# Fitting a nanobody to a DUF982 protein

The starting design is a nanobody set against a largely helical face of its target, a DUF982 domain-containing protein from Hyphomicrobiales. Every structure and effect on binding here comes from computation, not experiment.

Target: MRLHFMKKLNFKTPVIVDLGSGADRDVGSVGEALDILSADWPPEKRGAAHAEAVRACRAALAGELAPEKARDAFSGAAWEAEFFVSDLRRLSDEAA

Starting nanobody: EVQLVESGGGLVQAGGSLRLSCVASGIDSDGYFAAWYRQPPGNERDWVATIFKDDAKYADSVKGRFTVSRDNAKNTLYLQMNSLEPEDTATYYCWDNSNQIWGQGTLVTVSS

Here is the predicted structure of the unmutated complex.
């Protein structure tokens, strides 16, 4: 049994996705994003943006890329897969 | 000091066309993941269109009429709006997902 140390690398604002269940999921960290990309992403939805998001998340965990750049790549993968959910709910509060 | 500035709004008759611009300053914004939203008078802000690299997605209400694009040399995001309807009347905002920032908005009024 090995103790794994994983950086969470939190996002400033979560990415909201619906992976096909009809229920929203808040993805708040690089580690969580990578888990989703690896375990929960349908093979038929694994295009270029998915590959870039995996690479970016791994680079961020290695300290080679800012967590927010991995967030951007993950958001794009979710967009390409049609999993991306608008986050208008947060923006209406800040517009005041 | 990151800033987005929308422009190009105004009064236009139904059936007309208008192109909005969103100029990014203070960032190296290549428009990787950016969007247009709109807020009709007295209503909440609604999603209009999103662009990621060369791919764009649109709300059902604007599909076929609006086109989002960008000019990376000018750090500018565009929204080309054709076949405008009175229901398109709103303040239009650009959004940059990477920096989590809004522009100030530009008003579009479509008259019958």
């Amino acid at each position: 049994m090995r103790l794994h140390f994983m950086k969470k690398l939190n996002f400033k604002t979560p990415v909201i996705v619906d992976l096909g269940s009809g229920a929203d999921r808040d993805v708040g960290s690089v580690g969580e994003a990578l888990d989703i990309l690896s375990a929960d992403w349908p093979p038929e939805k694994r295009g270029a943006a998915h590959a870039e998001a995996v690479r970016a998340c791994r680079a961020a965990l290695a300290g080679e890329l800012a967590p927010e750049k991995a967030r951007d790549a993950f958001s794009g993968a979710a967009w390409e897969a049609e999993f991306f959910v608008s986050d208008l709910r947060r923006l209406s509060d800040e517009a005041a | 000091e990151v800033q987005l500035v929308e422009s190009g709004g105004g009064l236009v008759q139904a059936g007309g066309s208008l192109r909005l611009s969103c100029v990014a300053s203070g960032i190296d914004s290549d428009g990787y993941f950016a969007a247009w939203y709109r807020q009709p008078p007295g209503n909440e802000r609604d999603w209009v269109a999103t662009i990621f690299k060369d791919d764009a997605k649109y709300a059902d209400s604007v599909k076929g009429r609006f086109t989002v694009s960008r000019d990376n040399a000018k750090n500018t995001l565009y929204l080309q709006m054709n076949s405008l309807e009175p229901e398109d009347t709103a303040t239009y905002y650009c959004w940059d997902n990477s920096n989590q920032i809004w522009g100030q908005g530009t008003l579009v009024t479509v008259s019958s």

Numbering runs sequentially along each chain. The nanobody's F33, in CDR1, rests on target S75, G76, W79 and F84. In CDR2, T50, F52 and K57 gather around target W79, while D55 lies near the like-charged target E80. From CDR3, N97, S98 and Q100 hydrogen-bond to a target patch comprising T13, R71, D72 and S75. Framework residues Y37 and W102 meet target L88 and L91, respectively.

## 1. Positions 33 and 100

The first candidate combines F to Q at position 33, removing the ring against target W79 and F84, with Q to S at position 100, which touches target T13 and R71. The pair is computed to be unfavorable. No reliable pose emerges, and neither mutation can be blamed separately.

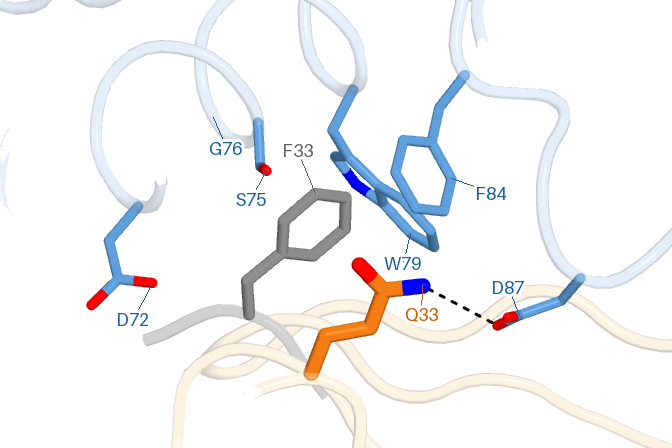
F to Q at position 33, with the old side chain gray, the new one orange, and target residues including W79 and F84 blue. These views use one predicted model apiece and draw its polar contacts as dashes; a bond that most other predictions lack is treated as absent in the text.

## 2. Position 33

F to P at position 33 replaces the same ring on its own. This too is computed to be unfavorable, and the placement is uncertain. Proline may sacrifice packing while constraining the CDR1 backbone.

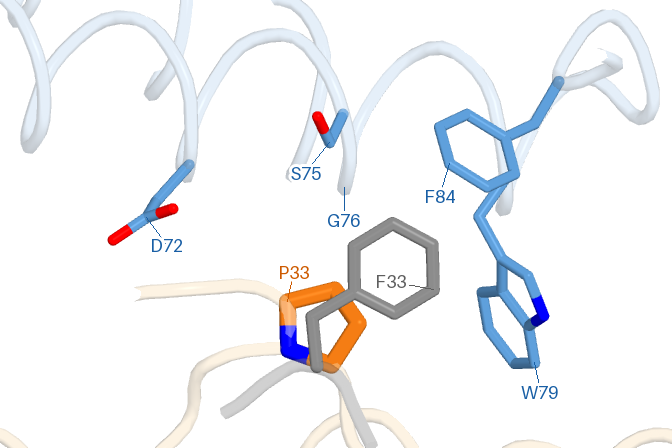
F to P at position 33, beside target S75, W79 and F84.

## 3. Position 98

S to L at position 98 removes a hydroxyl that hydrogen-bonds to target D72. The mutation is computed to be favorable. Leucine lies across target E68, K69 and D72, probably using the carbon portions of these charged side chains. CDR1 may help too, as D30 gains a salt bridge to target K69 and Y32 a hydrogen bond and packing with target E52. This candidate becomes the parent.

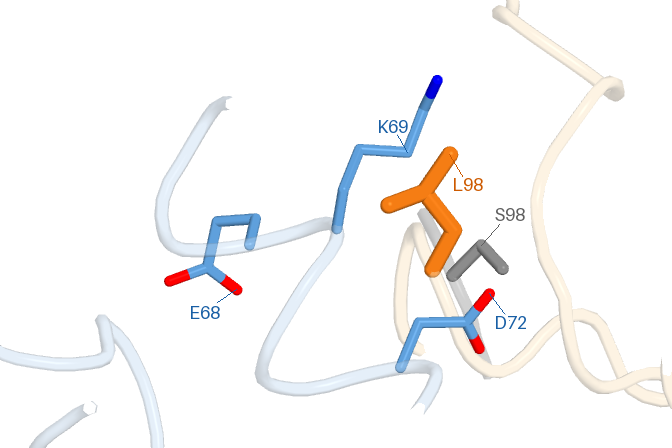
S to L at position 98, with target E68, K69 and D72.

## 4. Positions 32 and 98

Y to L at position 32 replaces a ring touching target E52, D72 and A73, while L to N at position 98 replaces the leucine on target E68, K69 and D72. Together they are computed to be unfavorable. The pose shifts, L32 finds no lasting partner, N98 keeps only target D72, and the nanobody's D30 loses its salt bridge. New contacts with target W79 and F84 apparently cannot compensate.

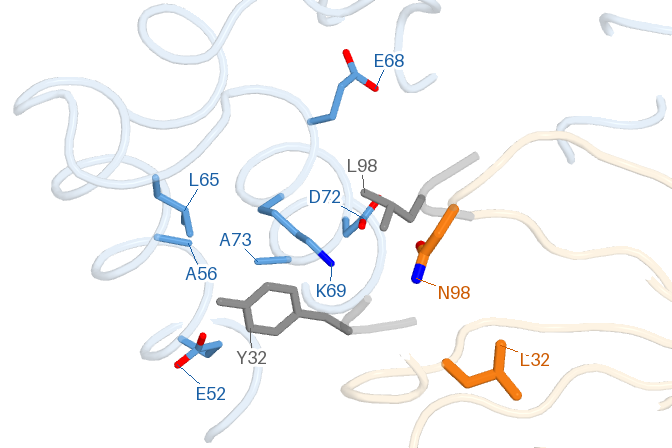
Y to L at position 32 and L to N at position 98, near target E52, K69 and D72.

## 5. Position 100

Q to Y at position 100 changes a residue that lies against target R71 and hydrogen-bonds to it. The computed effect is unfavorable. Tyrosine retains target R71 and adds K12, T13 and E68, but the nanobody's Y32 lets go of target E52 and A73. Contacts alone do not settle why it fares worse.

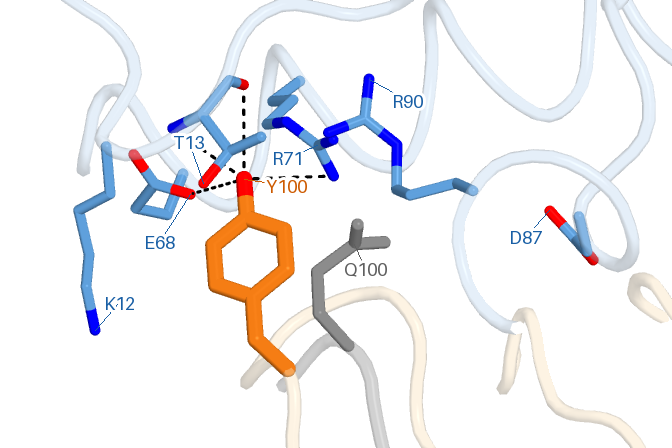
Q to Y at position 100, among target K12, T13, E68 and R71.

## 6. Position 52

F to Y at position 52 adds a hydroxyl to the ring touching target A49 and G76. It is computed to be about neutral, so the parent stays. Tyrosine also reaches target W79, perhaps offset by the nanobody's Y32 losing its hydrogen bond to target E52 and contact with A73.

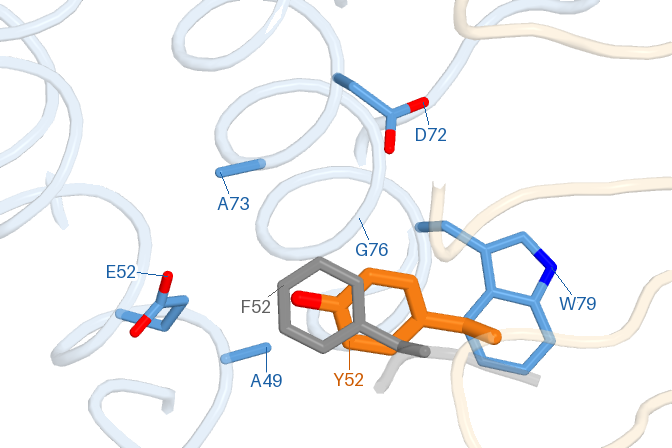
F to Y at position 52, facing target A49, G76 and W79.

## 7. Position 32

Y to D at position 32 takes away the ring on target E52, D72 and A73. Little change is computed. Aspartate keeps only the backbone hydrogen bond to target D72, suggesting that the tyrosine side chain contributes less than its contacts imply.

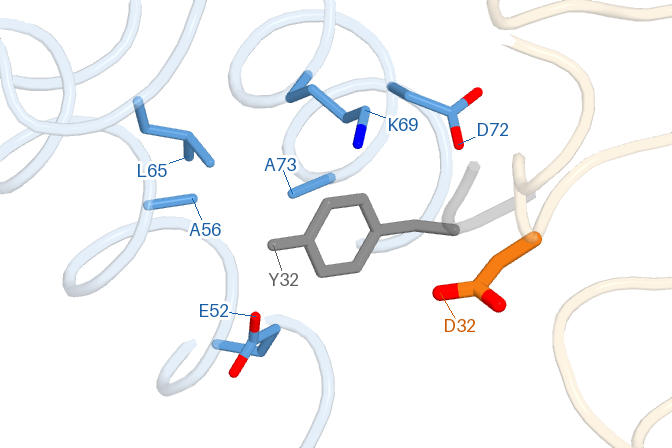
Y to D at position 32, with target E52, D72 and A73.

## 8. Position 98

L to N at position 98 now comes alone, at the contact with target E68, K69 and D72. It is computed to be unfavorable, with no dependable pose. Since the two side chains are similar in size, leucine's nonpolar character probably matters.

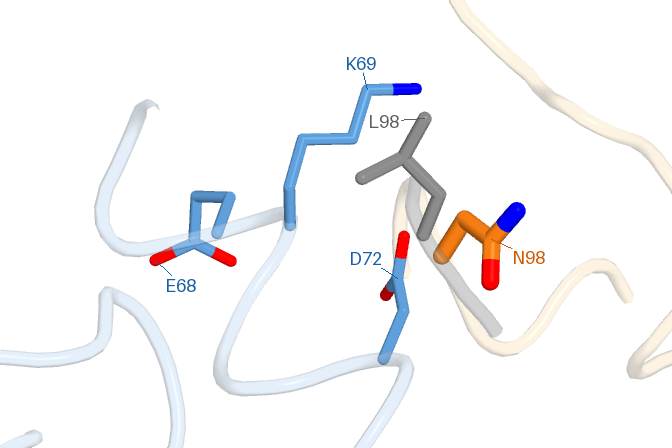
L to N at position 98, beside target E68, K69 and D72.

## 9. Position 33

F to D at position 33 puts a carboxylate where the ring meets target S75, W79 and F84. The result is computed to be strongly unfavorable. The complex cannot be modelled with confidence, but burying a charge against aromatic rings is a plausible cost.

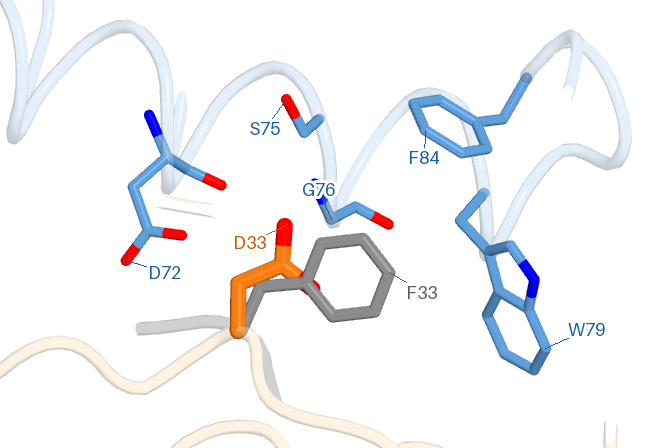
F to D at position 33, laid onto the parent's pose near target S75, W79 and F84.

## 10. Position 50

T to Y at position 50 enlarges a side chain resting on target W79. The computed outcome is essentially unchanged. Tyrosine extends to target F84 as well, while the nanobody's D28 loses a salt bridge to target K69, possibly an even trade.

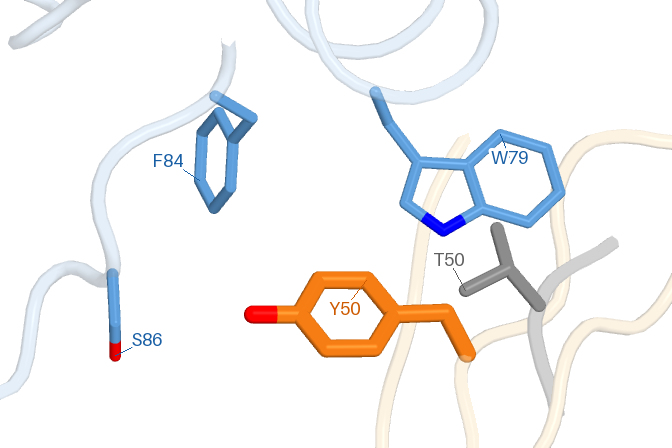
T to Y at position 50, with target W79, F84 and S86.

## 11. Positions 30 and 52

D to N at position 30 neutralizes a salt-bridge partner of target K69, and F to Y at position 52 alters the ring on target A49 and G76. The pair is computed to be roughly neutral. N30 only grazes target K69 and Y52 again reaches target W79, so the bridge looks dispensable.

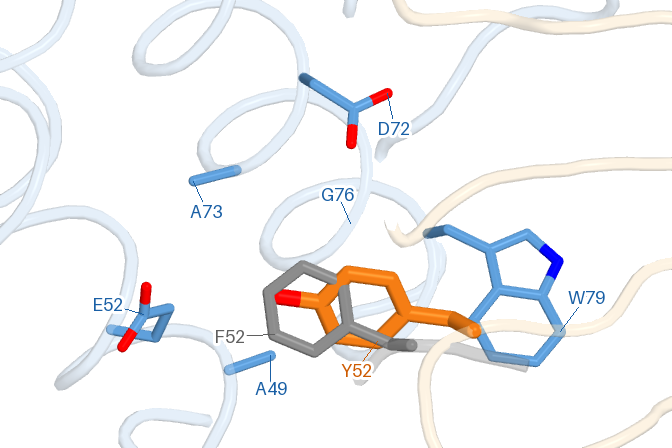
F to Y at position 52, near target A49, G76 and W79.

## 12. Positions 30 and 98

D to L at position 30 removes that same bridge, alongside L to N at position 98, over target E68, K69 and D72. This candidate is computed to be strongly unfavorable, and its pose is unresolved. The drop exceeds that with N98 alone, suggesting that L30 adds a cost here, although N30 was tolerated without the bridge.

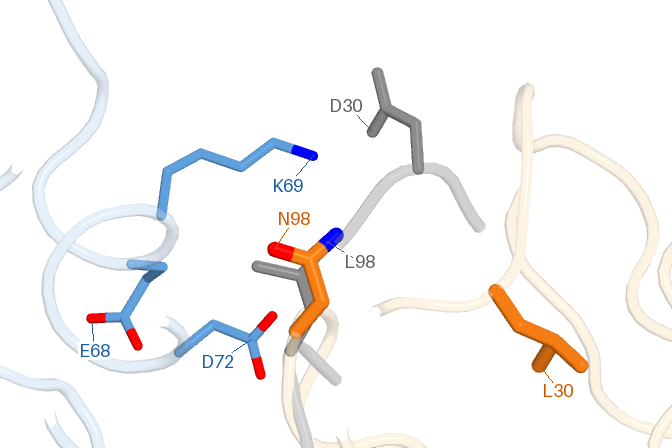
D to L at position 30 and L to N at position 98, with target E68, K69 and D72.

## 13. Position 95

W to F at position 95 shrinks a CDR3 aromatic lying against target R90. The mutation is computed to be unfavorable. Phenylalanine touches target D87 instead, and the nanobody's D28 loses its bridge to target K69. The broader indole may make a better platform for arginine.

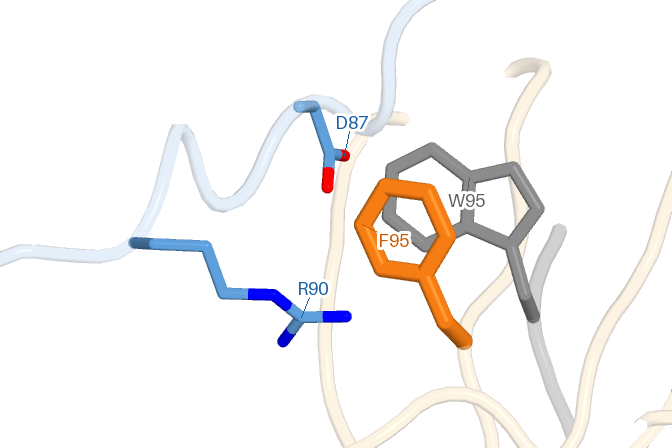
W to F at position 95, beside target D87 and R90.

## 14. Position 98

L to W at position 98 brings a bulky ring to the contact with target E68, K69 and D72. A strongly unfavorable effect is computed, without a trustworthy pose. Hydrophobicity alone seems insufficient, and tryptophan may simply be too large.

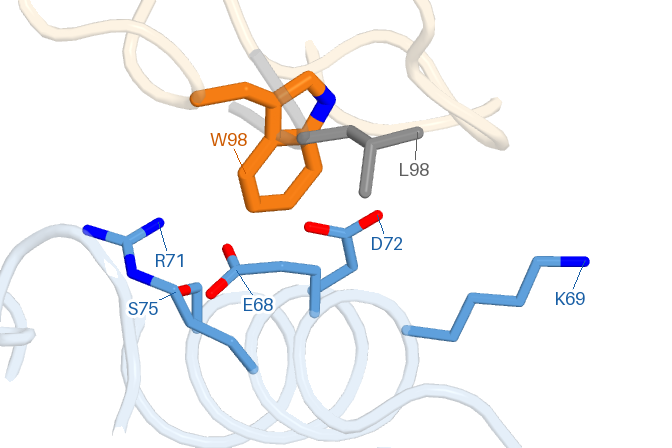
L to W at position 98, among target E68, K69, R71 and D72.

## 15. Positions 31 and 97

G to M at position 31 adds a side chain where glycine just brushes target D72. With it, N to F at position 97 removes an amide hydrogen-bonded to target D72 and S75. The combination is computed to be strongly unfavorable. With no clear pose, lost hydrogen bonds, crowding and reduced loop flexibility all remain possible causes.

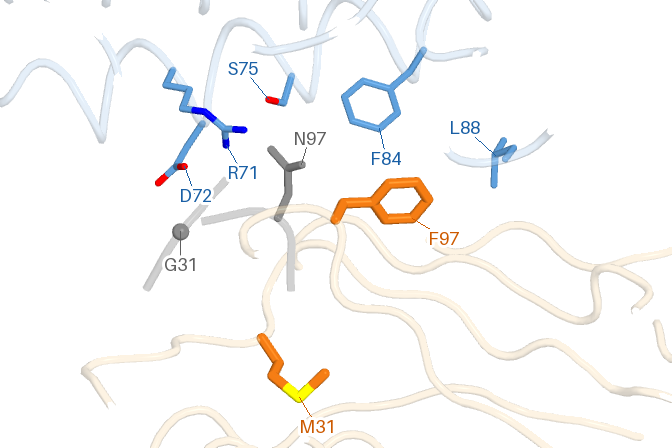
G to M at position 31 and N to F at position 97, near target D72 and S75.

## 16. Positions 33 and 97

F to L at position 33 trims the side chain on target S75, W79 and F84, while N to P at position 97 removes the amide bonded to target D72 and S75. These are computed to be strongly unfavorable together, leaving the placement uncertain. Proline could distort CDR3, but this candidate does not separate the two effects.

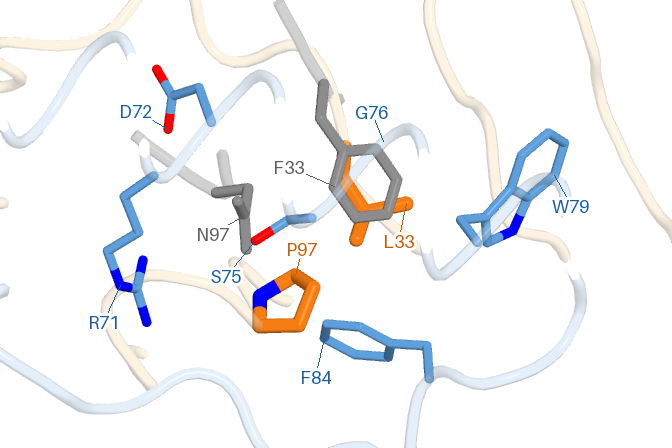
F to L at position 33 and N to P at position 97, with target D72, S75 and W79.

## 17. Positions 50 and 98

T to V at position 50 swaps a hydroxyl for a methyl beside target W79, and L to R at position 98 puts a charge over target E68, K69 and D72. The computed result is strongly unfavorable, with no convincing pose. Arginine may fit poorly despite the nearby acids, though valine could also contribute.

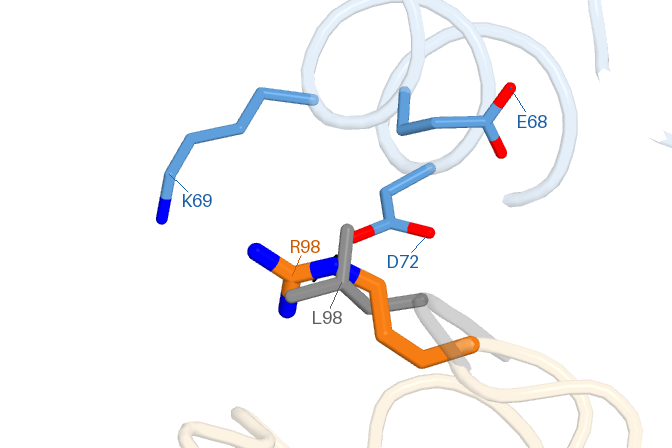
L to R at position 98, facing target E68, K69 and D72.

## 18. Position 52

F to I at position 52 exchanges the ring on target A49 and G76 for a branched aliphatic group. It is computed to be favorable. Isoleucine leaves target A49 and settles on G76 and W79. Tyrosine also reached that tryptophan without benefit, so compact shape is the likelier explanation. This candidate, carrying L98 and I52, becomes the parent.

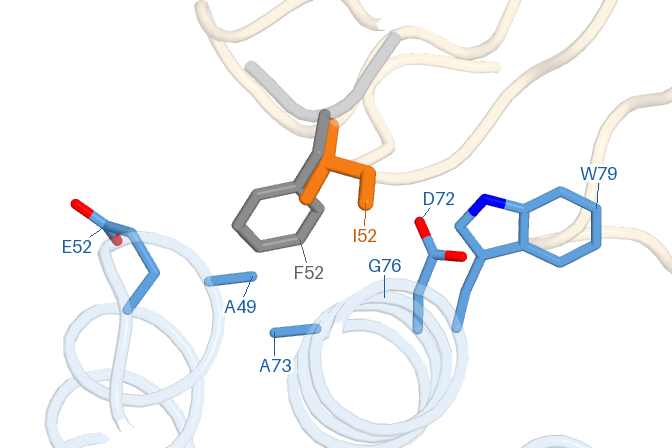
F to I at position 52, with target A49, G76 and W79.

## 19. Positions 33 and 55

F to L at position 33 replaces the ring on target S75, G76, W79 and F84, and D to R at position 55 reverses a charge that has no stable target partner. The pair is computed to be favorable, and both mutations are kept. L33 rests on target S75 and W79, with a backbone hydrogen bond to target D72, while R55 forms salt bridges with target E52 and E80. Charge complementarity is a plausible reason, but neither mutation is tested alone.

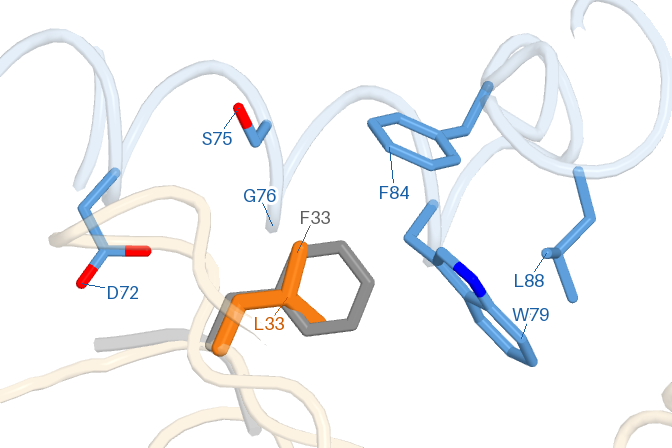
F to L at position 33, beside target D72, S75, W79 and F84.

## What this target wants

The best design carries L33, I52, R55 and L98. It is computed to be far more favorable than the start, with moderate confidence in its modelled interface.

Final nanobody: EVQLVESGGGLVQAGGSLRLSCVASGIDSDGYLAAWYRQPPGNERDWVATIIKDRAKYADSVKGRFTVSRDNAKNTLYLQMNSLEPEDTATYYCWDNLNQIWGQGTLVTVSS

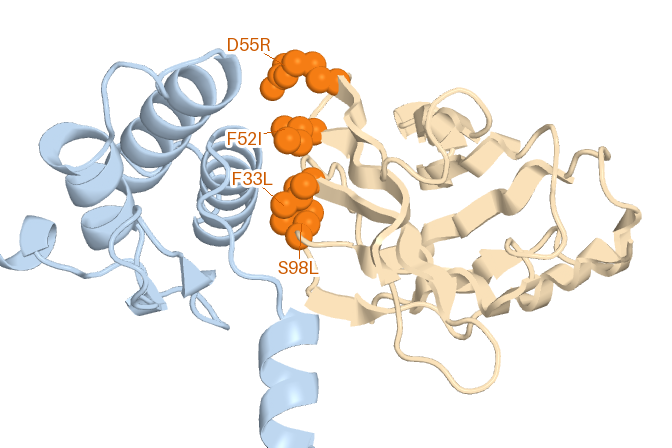
The final complex, with the target pale blue, the nanobody pale orange, and side chains that differ from the start as orange spheres.

The predictions favor medium-sized nonpolar side chains on the target's helical face: leucine at nanobody position 98, across target E68, K69 and D72, and isoleucine at position 52, against target G76 and W79. Position 33 appears to need a hydrophobic group beside target W79, either phenylalanine or leucine, the latter favored together with R55 facing the acidic target E52 and E80.

They also favor keeping the nanobody's W95 and Q100, and probably N97, although that residue is only changed in pairs. The tyrosine ring at position 32 and the charge at 30 seem less important, and added bulk at 50 brings no predicted gain. The choices to avoid are aspartate or proline at 33 and asparagine, tryptophan or possibly arginine at 98.